The target is a bacterial AAA family ATPase.

Target sequence: MVISFNSIKGGVGKSTLAVNFAAWLAKEGHDVLLVDGDEQETASDFTAWREQTLGNTGFTLVNMTGANLRKQVESMRSKYDHIVIDTGGRDTTSQRAALSVADVAMIPFVPRSFDLWTISKVLEIIDEIQAIRTEPLIPYAFLSRADIKSADNREVSQALAGFEQLIFLPYLICNRKAFSNAAGVGLAVFETEMPDLKAVAEINELFNHVLYGHNTSTTA

Starting minibinder sequence: MLEALRRFLREQFGGRLTDDEADERLAEILEKDPKGRRIFAEASDRADLMVRVVKFMQELRAAQ

A model of the two together, with the target as the first chain:
């Protein structure tokens, strides 16, 4: 499966979630390619620290940007169980390329900094990509870096659920130090010696839905 | 009404439409268009208002 993590706005926790998902898939026994499509190379930095910390990253990292990202991912699709793409927020060419090839898009929104310009641009890009694709993209929207008791969580959830171009996931990823503390040594949040169990539960709910639950009827 | 609309737009767009002329133009469009005027009369809460404003903006773009 090809999963792309996309955002237009920086600071939403996109790259942190992408590297956690790559590590999570690798822990599940899958062959994983992590594509660093971000000019800041956050996924590459994480992977370098991970090599130092663990001696083995558990996944393969490559750097890919620009219009050729689609072709490069397609040529590698048969070599891996999953491909996780982390795109740069300001690089609309790489974002469009990733969305053209992805089966699933993961689009995080921070409730307290949610704005109408950001959502309007996200919808425009999704509409454009869906119009040119032969197989539909699955565009998941969810809340990231959320303050657990904020009224913004409900308000932004209701707004995101109102856009038919998106599939809103009700799995809240809270603003927790555990994510940055783990990432700083190349670990996913569930790989630290004494993990934050709430952070682990949040990503498990989200990631299980992405991998197993996009066909929500298991009895069919 | 117009002042409340300008304030709402500034808060929602994070200053991206902070040019007073741009805010005034969007407020004028929303007040002059029958669909735009209904947005404020019919929105049930702030989330519903956000959705309606975004959909209206997309309709304006498509018409041009």
């Amino acid at each position: 499966m090809v999963i792309s993590f996309n955002s237009i706005k920086g600071g939403v926790g996109k790259s942190t979630l992408a590297v956690n998902f790559a590590a999570w898939l690798a822990k599940e026994g899958h062959d994983v390619l992590l594509v660093d499509g971000d000019e800041q190379e956050t996924a590459s930095d994480f992977t370098a620290w991970r090599e130092q910390t663990l001696g083995n990253t558990g996944f393969t990292l490559v750097n890919m940007t620009g219009a050729n990202l689609r072709k490069q991912v397609e040529s590698m699709r048969s070599k891996y169980d999953h491909i996780v793409i982390d795109t740069g927020g300001r690089d609309t060419t790489s974002q469009r390329a990733a969305l053209s090839v992805a089966d699933v898009a993961m689009i995080p929104f921070v409730p307290r900094s949610f704005d109408l310009w950001t959502i309007s641009k996200v919808l425009e890009i999704i509409d454009e990509i869906q119009a040119i694709r032969t197989e539909p993209l699955i565009p998941y929207a969810f809340l990231s870096r959320a303050d657990i008791k904020s009224a913004d969580n409900r308000e932004v959830s209701q707004a995101l659920a109102g856009f038919e171009q998106l599939i809103f996931l009700p799995y809240l990823i809270c603003n927790r130090k555990a994510f940055s503390n783990a990432a700083g040594v190349g670990l996913a949040v569930f790989e630290t010696e004494m993990p934050d169990l709430k952070a682990v539960a949040e990503i498990n709910e989200l990631f299980n839905h992405v991998l197993y639950g996009h066909n929500t009827s298991t009895t069919a | 009404m117009l002042e409340a609309l300008r304030r709402f737009l500034r808060e929602q767009f994070g200053g991206r439409l902070t040019d007073d002329e741009a805010d005034e133009r969007l407020a004028e469009i929303l007040e002059k268009d029958p669909k735009g005027r209904r947005i404020f009369a019919e929105a049930s809460d702030r989330a519903d208002l956000m959705v309606r404003v975004v959909k209206f903006m997309q309709e304006l773009r498509a018409a041009q």

Every structure and outcome described here is computed, not measured.

## Mutant 1: position 51

The binder's Val51, on helix 4, rests against target Ala159, Gly162 and Phe163. The predicted effect of p.Val51Tyr is that binding gets weaker. No reliable bound arrangement emerges, perhaps because the ring does not fit as this binder sits. The starting design remains the current lead.

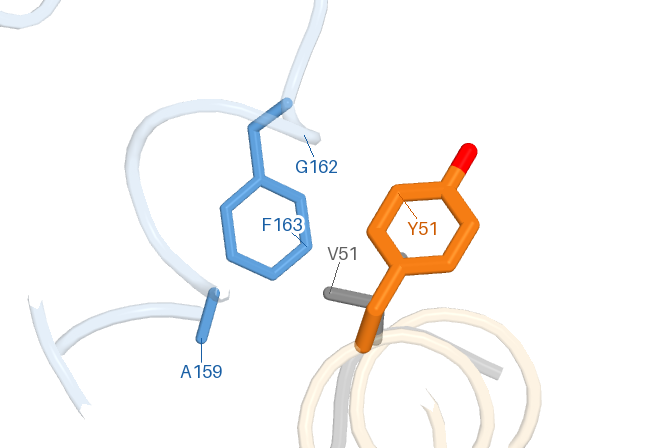
The p.Val51Tyr site beside target Ala159, Gly162 and Phe163, with the old side chain gray, the new one orange and target residues blue. These views use one predicted model apiece and draw its polar contacts as dashes; the discussion ignores those that don't recur across predictions.

## Mutant 2: positions 9 and 53

Binder Leu9, on helix 1, has no consistent target partner, while Val53, on helix 4, touches target Leu116. With p.Leu9Ala and p.Val53Ile installed, the binder is predicted to be superior and becomes the current lead. Ile53 keeps that contact, and binder Met1 and Ala4 now reach the same leucine. Helix 1 may settle differently, but neither change can take sole credit.

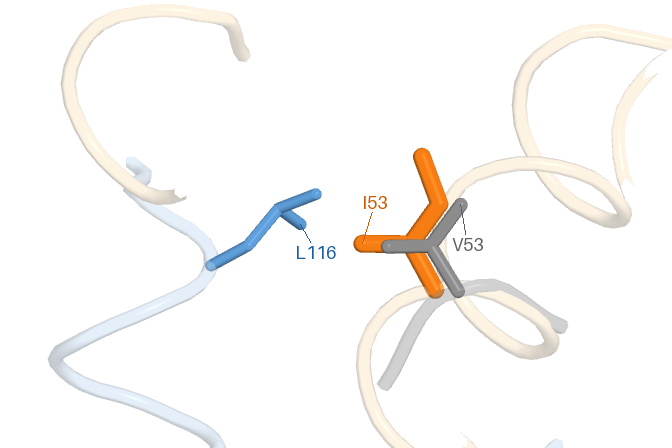
The p.Val53Ile site beside target Leu116.

## Mutant 3: positions 4 and 53

Here p.Ala4Asp alters a helix 1 contact with target Leu116 and Trp117, and p.Ile53Thr alters another with Leu116. In a word, the prediction is neutral, so neither is kept. Binder Asp4 hydrogen-bonds to the Leu116 backbone but approaches the negatively charged target Asp115, effects that may cancel. Binder Thr53 still touches Leu116.

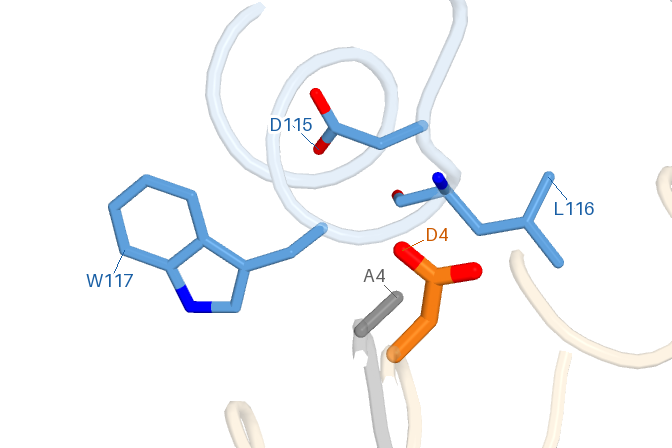
The p.Ala4Asp site with target Asp115, Leu116 and Trp117.

## Mutant 4: positions 4 and 50

Binder Ala4 meets target Leu116 and Trp117, and Met50, on helix 4, meets target Phe114, Leu116 and Ala159. The expected effect of p.Ala4Leu with p.Met50Phe is much weaker binding, and both are dropped. The binder cannot be placed with confidence. Both replacements are hydrophobic, so bulk or shape is the more plausible problem.

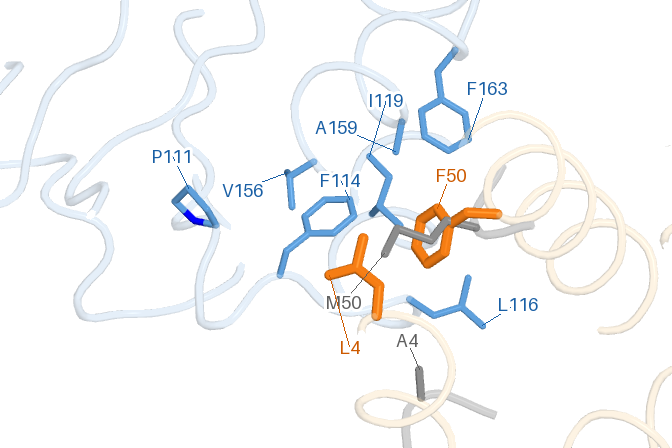
The p.Met50Phe and p.Ala4Leu sites, with target residues including Phe114, Leu116 and Ala159.

## Mutant 5: position 58

Binder Gln58, on helix 4, touches target Leu123 and hydrogen-bonds to target Asp127. With p.Gln58Ile installed, the design is expected to bind better and becomes the current lead. Ile58 lies against target Ser120, Leu123 and Glu124, and binder Arg61 gains a salt bridge to Glu124. In this setting, those gains may outweigh the lost hydrogen bonding.

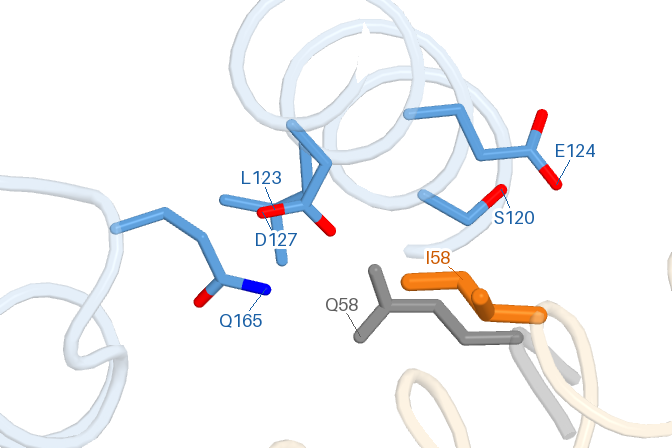
The p.Gln58Ile site, with target residues including Ser120, Leu123, Glu124 and Asp127.

## Mutant 6: positions 8, 45 and 51

This mutant combines p.Phe8Leu, p.Asp45Ser and p.Val51Tyr. Binder Phe8, on helix 1, grazes target Trp117, loop residue Asp45 has no regular partner, and Val51 meets target Ala159, Gly162 and Phe163. In short, the prediction is far worse, and nothing is kept. No dependable complex forms in the model. Mutant 1 makes the tyrosine a suspect, though the others may contribute.

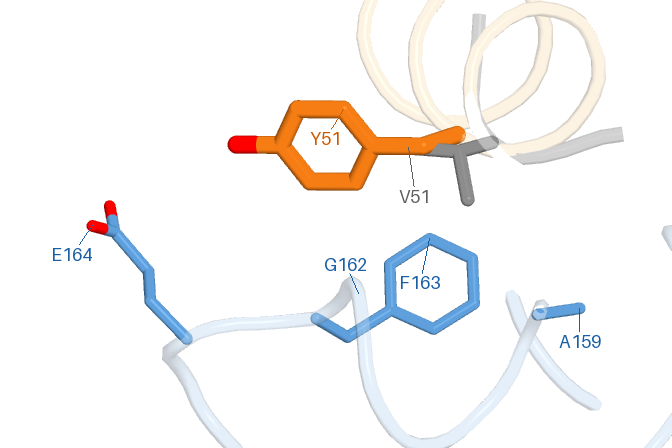
The p.Val51Tyr site with target Ala159, Gly162, Phe163 and Glu164.

## Mutant 7: positions 50 and 51

Binder Met50 touches target Phe114, Leu116, Glu155 and Ala159, while Val51 covers target Ala159, Gly162 and Phe163. The modelled effect of p.Met50Val with p.Val51Tyr is far weaker binding, so the current lead stands. The binder's placement is again uncertain, suggesting that a smaller neighbor is not enough to accommodate the tyrosine.

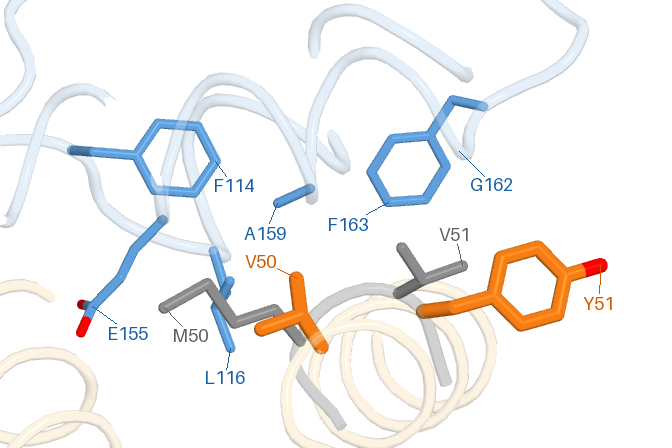
The p.Met50Val and p.Val51Tyr sites, with target residues including Phe114, Leu116, Ala159 and Phe163.

## Mutant 8: positions 7 and 58

Binder Arg7, on helix 1, leans on target Trp117, and Ile58 on target Ser120, Leu123 and Glu124. With p.Arg7Trp and p.Ile58Tyr installed, the binder is predicted to be greatly inferior and is set aside. There is no trustworthy structure to interpret, though either large ring could crowd the interface.

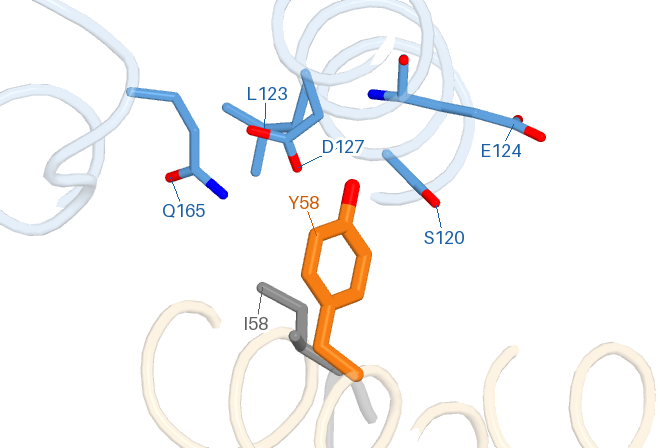
The p.Ile58Tyr site near target Ser120, Leu123 and Glu124, with the old binder laid onto the new pose.

## Mutant 9: positions 6, 50 and 58

The changes are p.Arg6Glu, p.Met50Val and the reversion p.Ile58Gln. Binder Arg6, on helix 1, makes no lasting target contact. Met50 touches target Phe114, Leu116, Glu155 and Ala159, and Ile58 touches target Ser120, Leu123 and Glu124. If I had to sum up the prediction in a word, it would be better, and all three enter the current lead.

The binder shifts on the target. Its Val50 keeps Phe114 and Leu116, while its Gln58 only brushes the surface. Binder Ala9 now meets target Leu116 and Trp117, and binder Arg10 also reaches that tryptophan, which Glu6 skims. The gain may come from this new seating, which cannot be assigned to any one change.

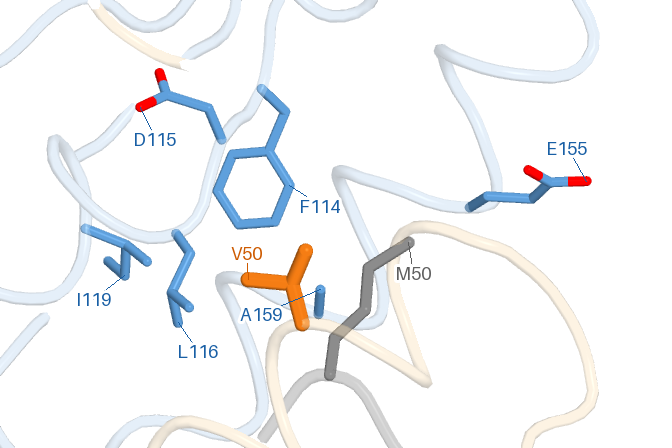
The p.Met50Val site, with target residues including Phe114, Leu116, Glu155 and Ala159.

## Mutant 10: positions 9 and 45

Binder Ala9 sits against target Leu116 and Trp117, and Asp45 lies by the like-charged target Glu155. The predicted effect of p.Ala9Val with p.Asp45Asn is weaker binding, so both are discarded. Asn45 removes the charge conflict, but Val9 trades Leu116 for target Ser120, and binder Arg10 loses Trp117. The branched valine may nudge helix 1 out of place.

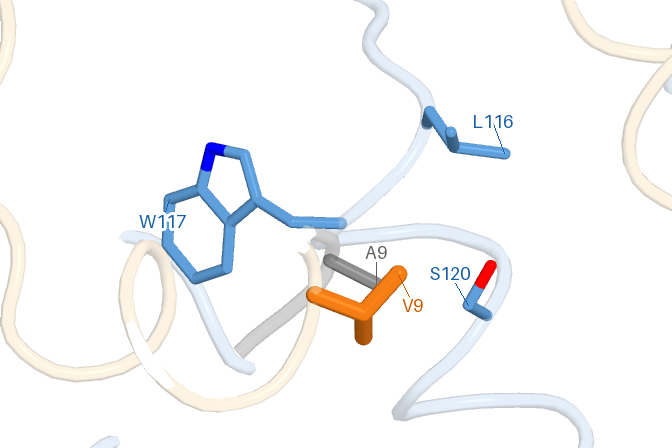
The p.Ala9Val site near target Leu116, Trp117 and Ser120, with the old binder laid onto the new pose.

## Mutant 11: position 51

Binder Val51 now touches target Ala159 and Phe163. With p.Val51Tyr installed, the binder is predicted to be superior and becomes the current lead. Tyr51 keeps both contacts and adds target Gly162, whose lack of a side chain can leave room for a flat ring.

The same change hurt in mutant 1, so the shifted seating probably matters. This sequence differs from mutant 7 only at positions 6 and 58, showing how much a change can depend on residues elsewhere.

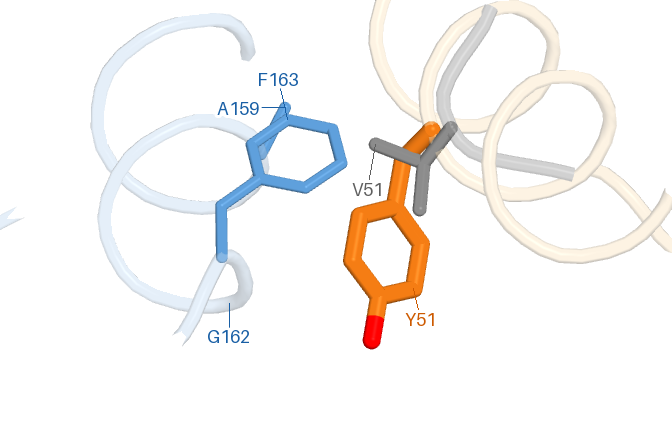
The p.Val51Tyr site with target Ala159, Gly162 and Phe163.

## Mutant 12: positions 8 and 51

Here p.Phe8Ala removes a ring from target Leu116, and p.Tyr51Arg replaces the ring on target Ala159, Gly162 and Phe163. Put briefly, the prediction is much worse, and neither is kept. The binder moves, and its Ala8 has no stable target contact. Its Arg51 retains all three partners and hydrogen-bonds to the backbone of target Gln158, which apparently cannot make up for the lost aromatic packing.

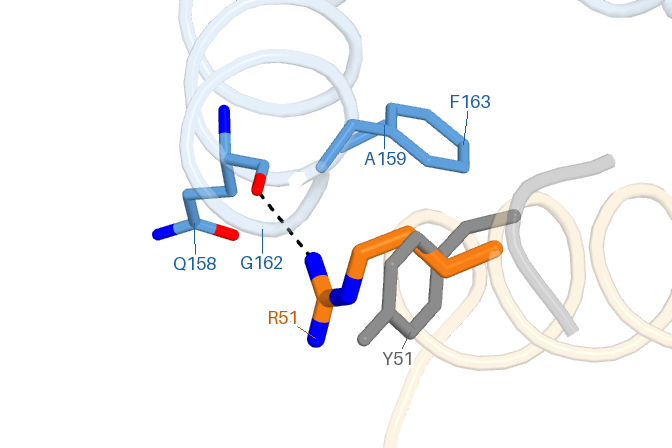
The p.Tyr51Arg site with target Gln158, Ala159, Gly162 and Phe163.

## Mutant 13: position 51

Binder Tyr51 spans target Ala159, Gly162 and Phe163. The expected effect of p.Tyr51Thr is that binding gets much weaker, so tyrosine stays. Thr51 reaches only Phe163, although binder Lys55 gains a hydrogen bond to the Gly162 backbone. This single change suggests that, in the present seating, the patch needs broad coverage.

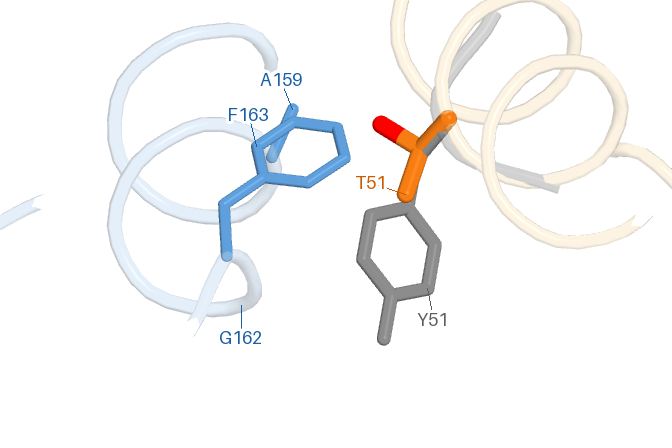
The p.Tyr51Thr site with target Ala159, Gly162 and Phe163.

## Mutant 14: positions 45, 51 and 53

Binder Asp45 adjoins target Glu155, Tyr51 covers the patch around target Gly162, and Ile53 touches target Leu116. With p.Asp45Gly, p.Tyr51Trp and p.Ile53Thr installed, the binder is expected to be far inferior and is dropped. Gly45 hardly reaches Glu155, but the other contacts persist, and Trp51 adds a hydrogen bond to the Gly162 backbone. The contacts do not explain so large a loss.

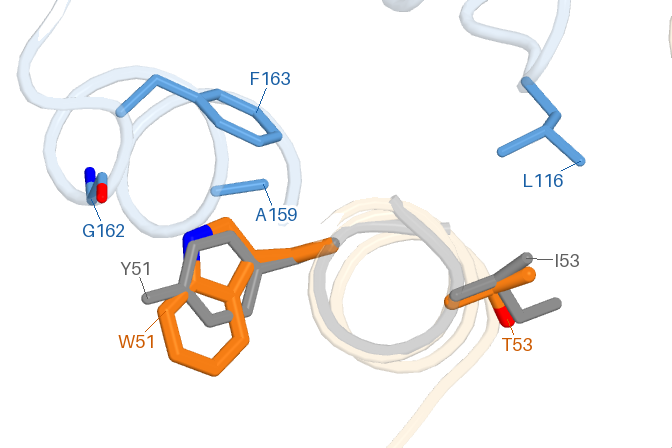
The p.Tyr51Trp and p.Ile53Thr sites with target Leu116, Ala159, Gly162 and Phe163.

## Mutant 15: positions 14 and 40

The changes p.Gly14Gln, on helix 1, and p.Phe40Leu, on helix 3, replace residues with no persistent target contact. In a word, the prediction is better, and both join the current lead. Neither new residue engages the target, so contacts offer no explanation. Glutamine favors helices more than glycine does and might steady the fold, but its effect is not isolated.

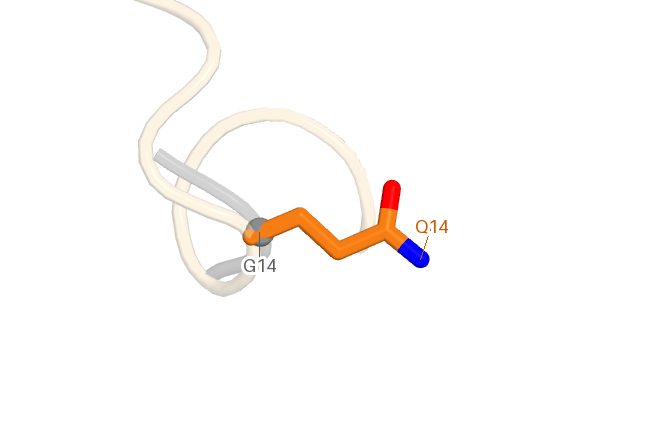
The p.Gly14Gln site, with no target residue close enough to draw.

## Mutant 16: positions 8 and 9

Binder Phe8 and Ala9 both touch target Leu116, and Ala9 also meets target Trp117. The computed effect of p.Phe8Trp with p.Ala9Pro is far weaker binding, so the current lead holds. Both positions keep their partners, but binder Arg10, Phe13 and Met57 lose target Trp117, Lys9 and Leu116, respectively. Proline lacks a backbone amide hydrogen and may distort helix 1, and the larger ring could add strain.

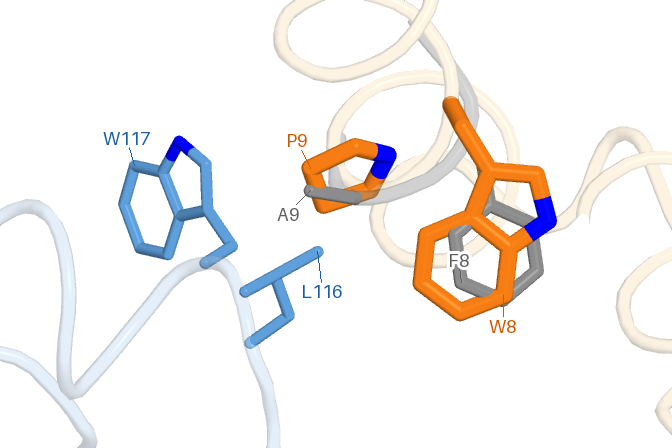
The p.Ala9Pro and p.Phe8Trp sites with target Leu116 and Trp117.

## Mutant 17: positions 12 and 47

Binder Gln12, on helix 1, skims target Asp115 and Leu116, while Ala47, on helix 4, nestles among target Phe114, Glu155 and Val156. With p.Gln12Leu and p.Ala47Lys installed, the binder is predicted to be much inferior, and neither is retained. No convincing placement is found. Lysine may be too long for alanine's niche, despite the nearby negative charge.

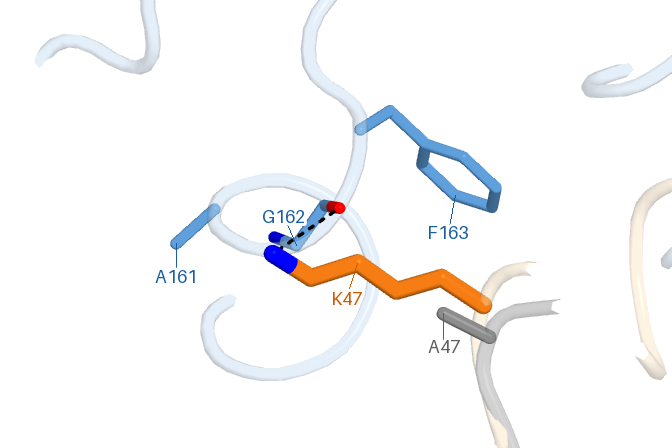
The p.Ala47Lys site near target Ala161, Gly162 and Phe163, with the old binder laid onto the new pose.

## Mutant 18: positions 8 and 45

Here p.Phe8Ile replaces the ring on target Leu116, and p.Asp45Arg reverses the charge beside target Glu155. Summed up in a word, the prediction is neutral, and the current lead is unchanged. Binder Arg45 forms a salt bridge with Glu155, while Ile8 loses Leu116 and binder Leu26 reaches it instead. Better charge pairing may offset the loss of the ring.

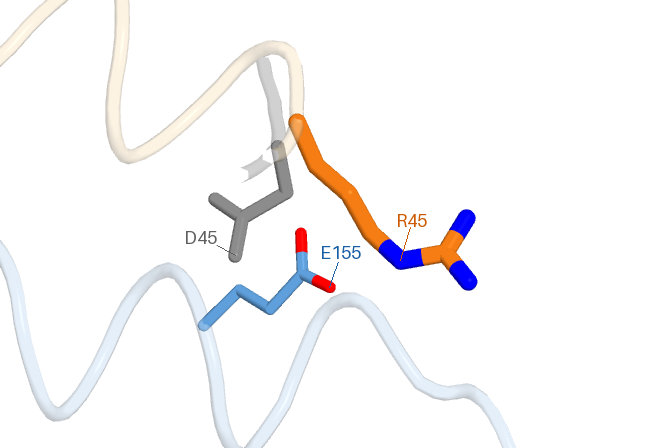
The p.Asp45Arg site beside target Glu155.

## What the predictions favor

The best design is mutant 15, with a confidently modelled interface and much better predicted binding than the start. It carries p.Arg6Glu, p.Leu9Ala, p.Gly14Gln, p.Phe40Leu, p.Met50Val, p.Val51Tyr and p.Val53Ile.

Final sequence: MLEALERFAREQFQGRLTDDEADERLAEILEKDPKGRRILAEASDRADLVYRIVKFMQELRAAQ

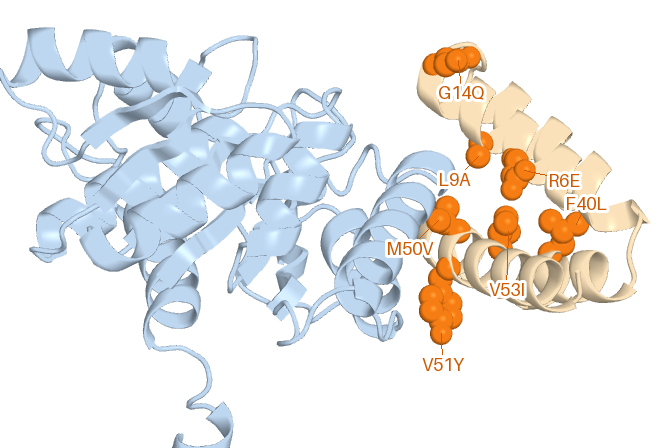
The whole final complex, with the target pale blue, the binder pale orange and side chains that differ from the start as orange spheres.

The predictions favor a largely hydrophobic face built from binder helices 1 and 4. Binder Phe8, Ala9, Val50, Ile53 and Met57 surround target Leu116, while Ala9, Arg10 and Phe13 meet target Trp117. Binder Ala47 and Val50 cover target Phe114, and Tyr51 and Val54 cover target Phe163.

The favored pattern has small residues at binder positions 9 and 47, medium aliphatic ones at 50 and 53, and tyrosine at 51. The tyrosine has the most direct support, but it helps only after the binder's seating shifts. A positive residue at 45 can pair with target Glu155, though its benefit alone is untested.

The predictions disfavor shrinking Tyr51 to threonine. Less certainly, because these changes come in combinations, they disfavor valine or proline at 9, lysine at 47, phenylalanine at 50, and arginine or tryptophan at 51. Added hydrogen bonds repeatedly bring no net predicted gain, suggesting that close nonpolar fit matters more on this surface.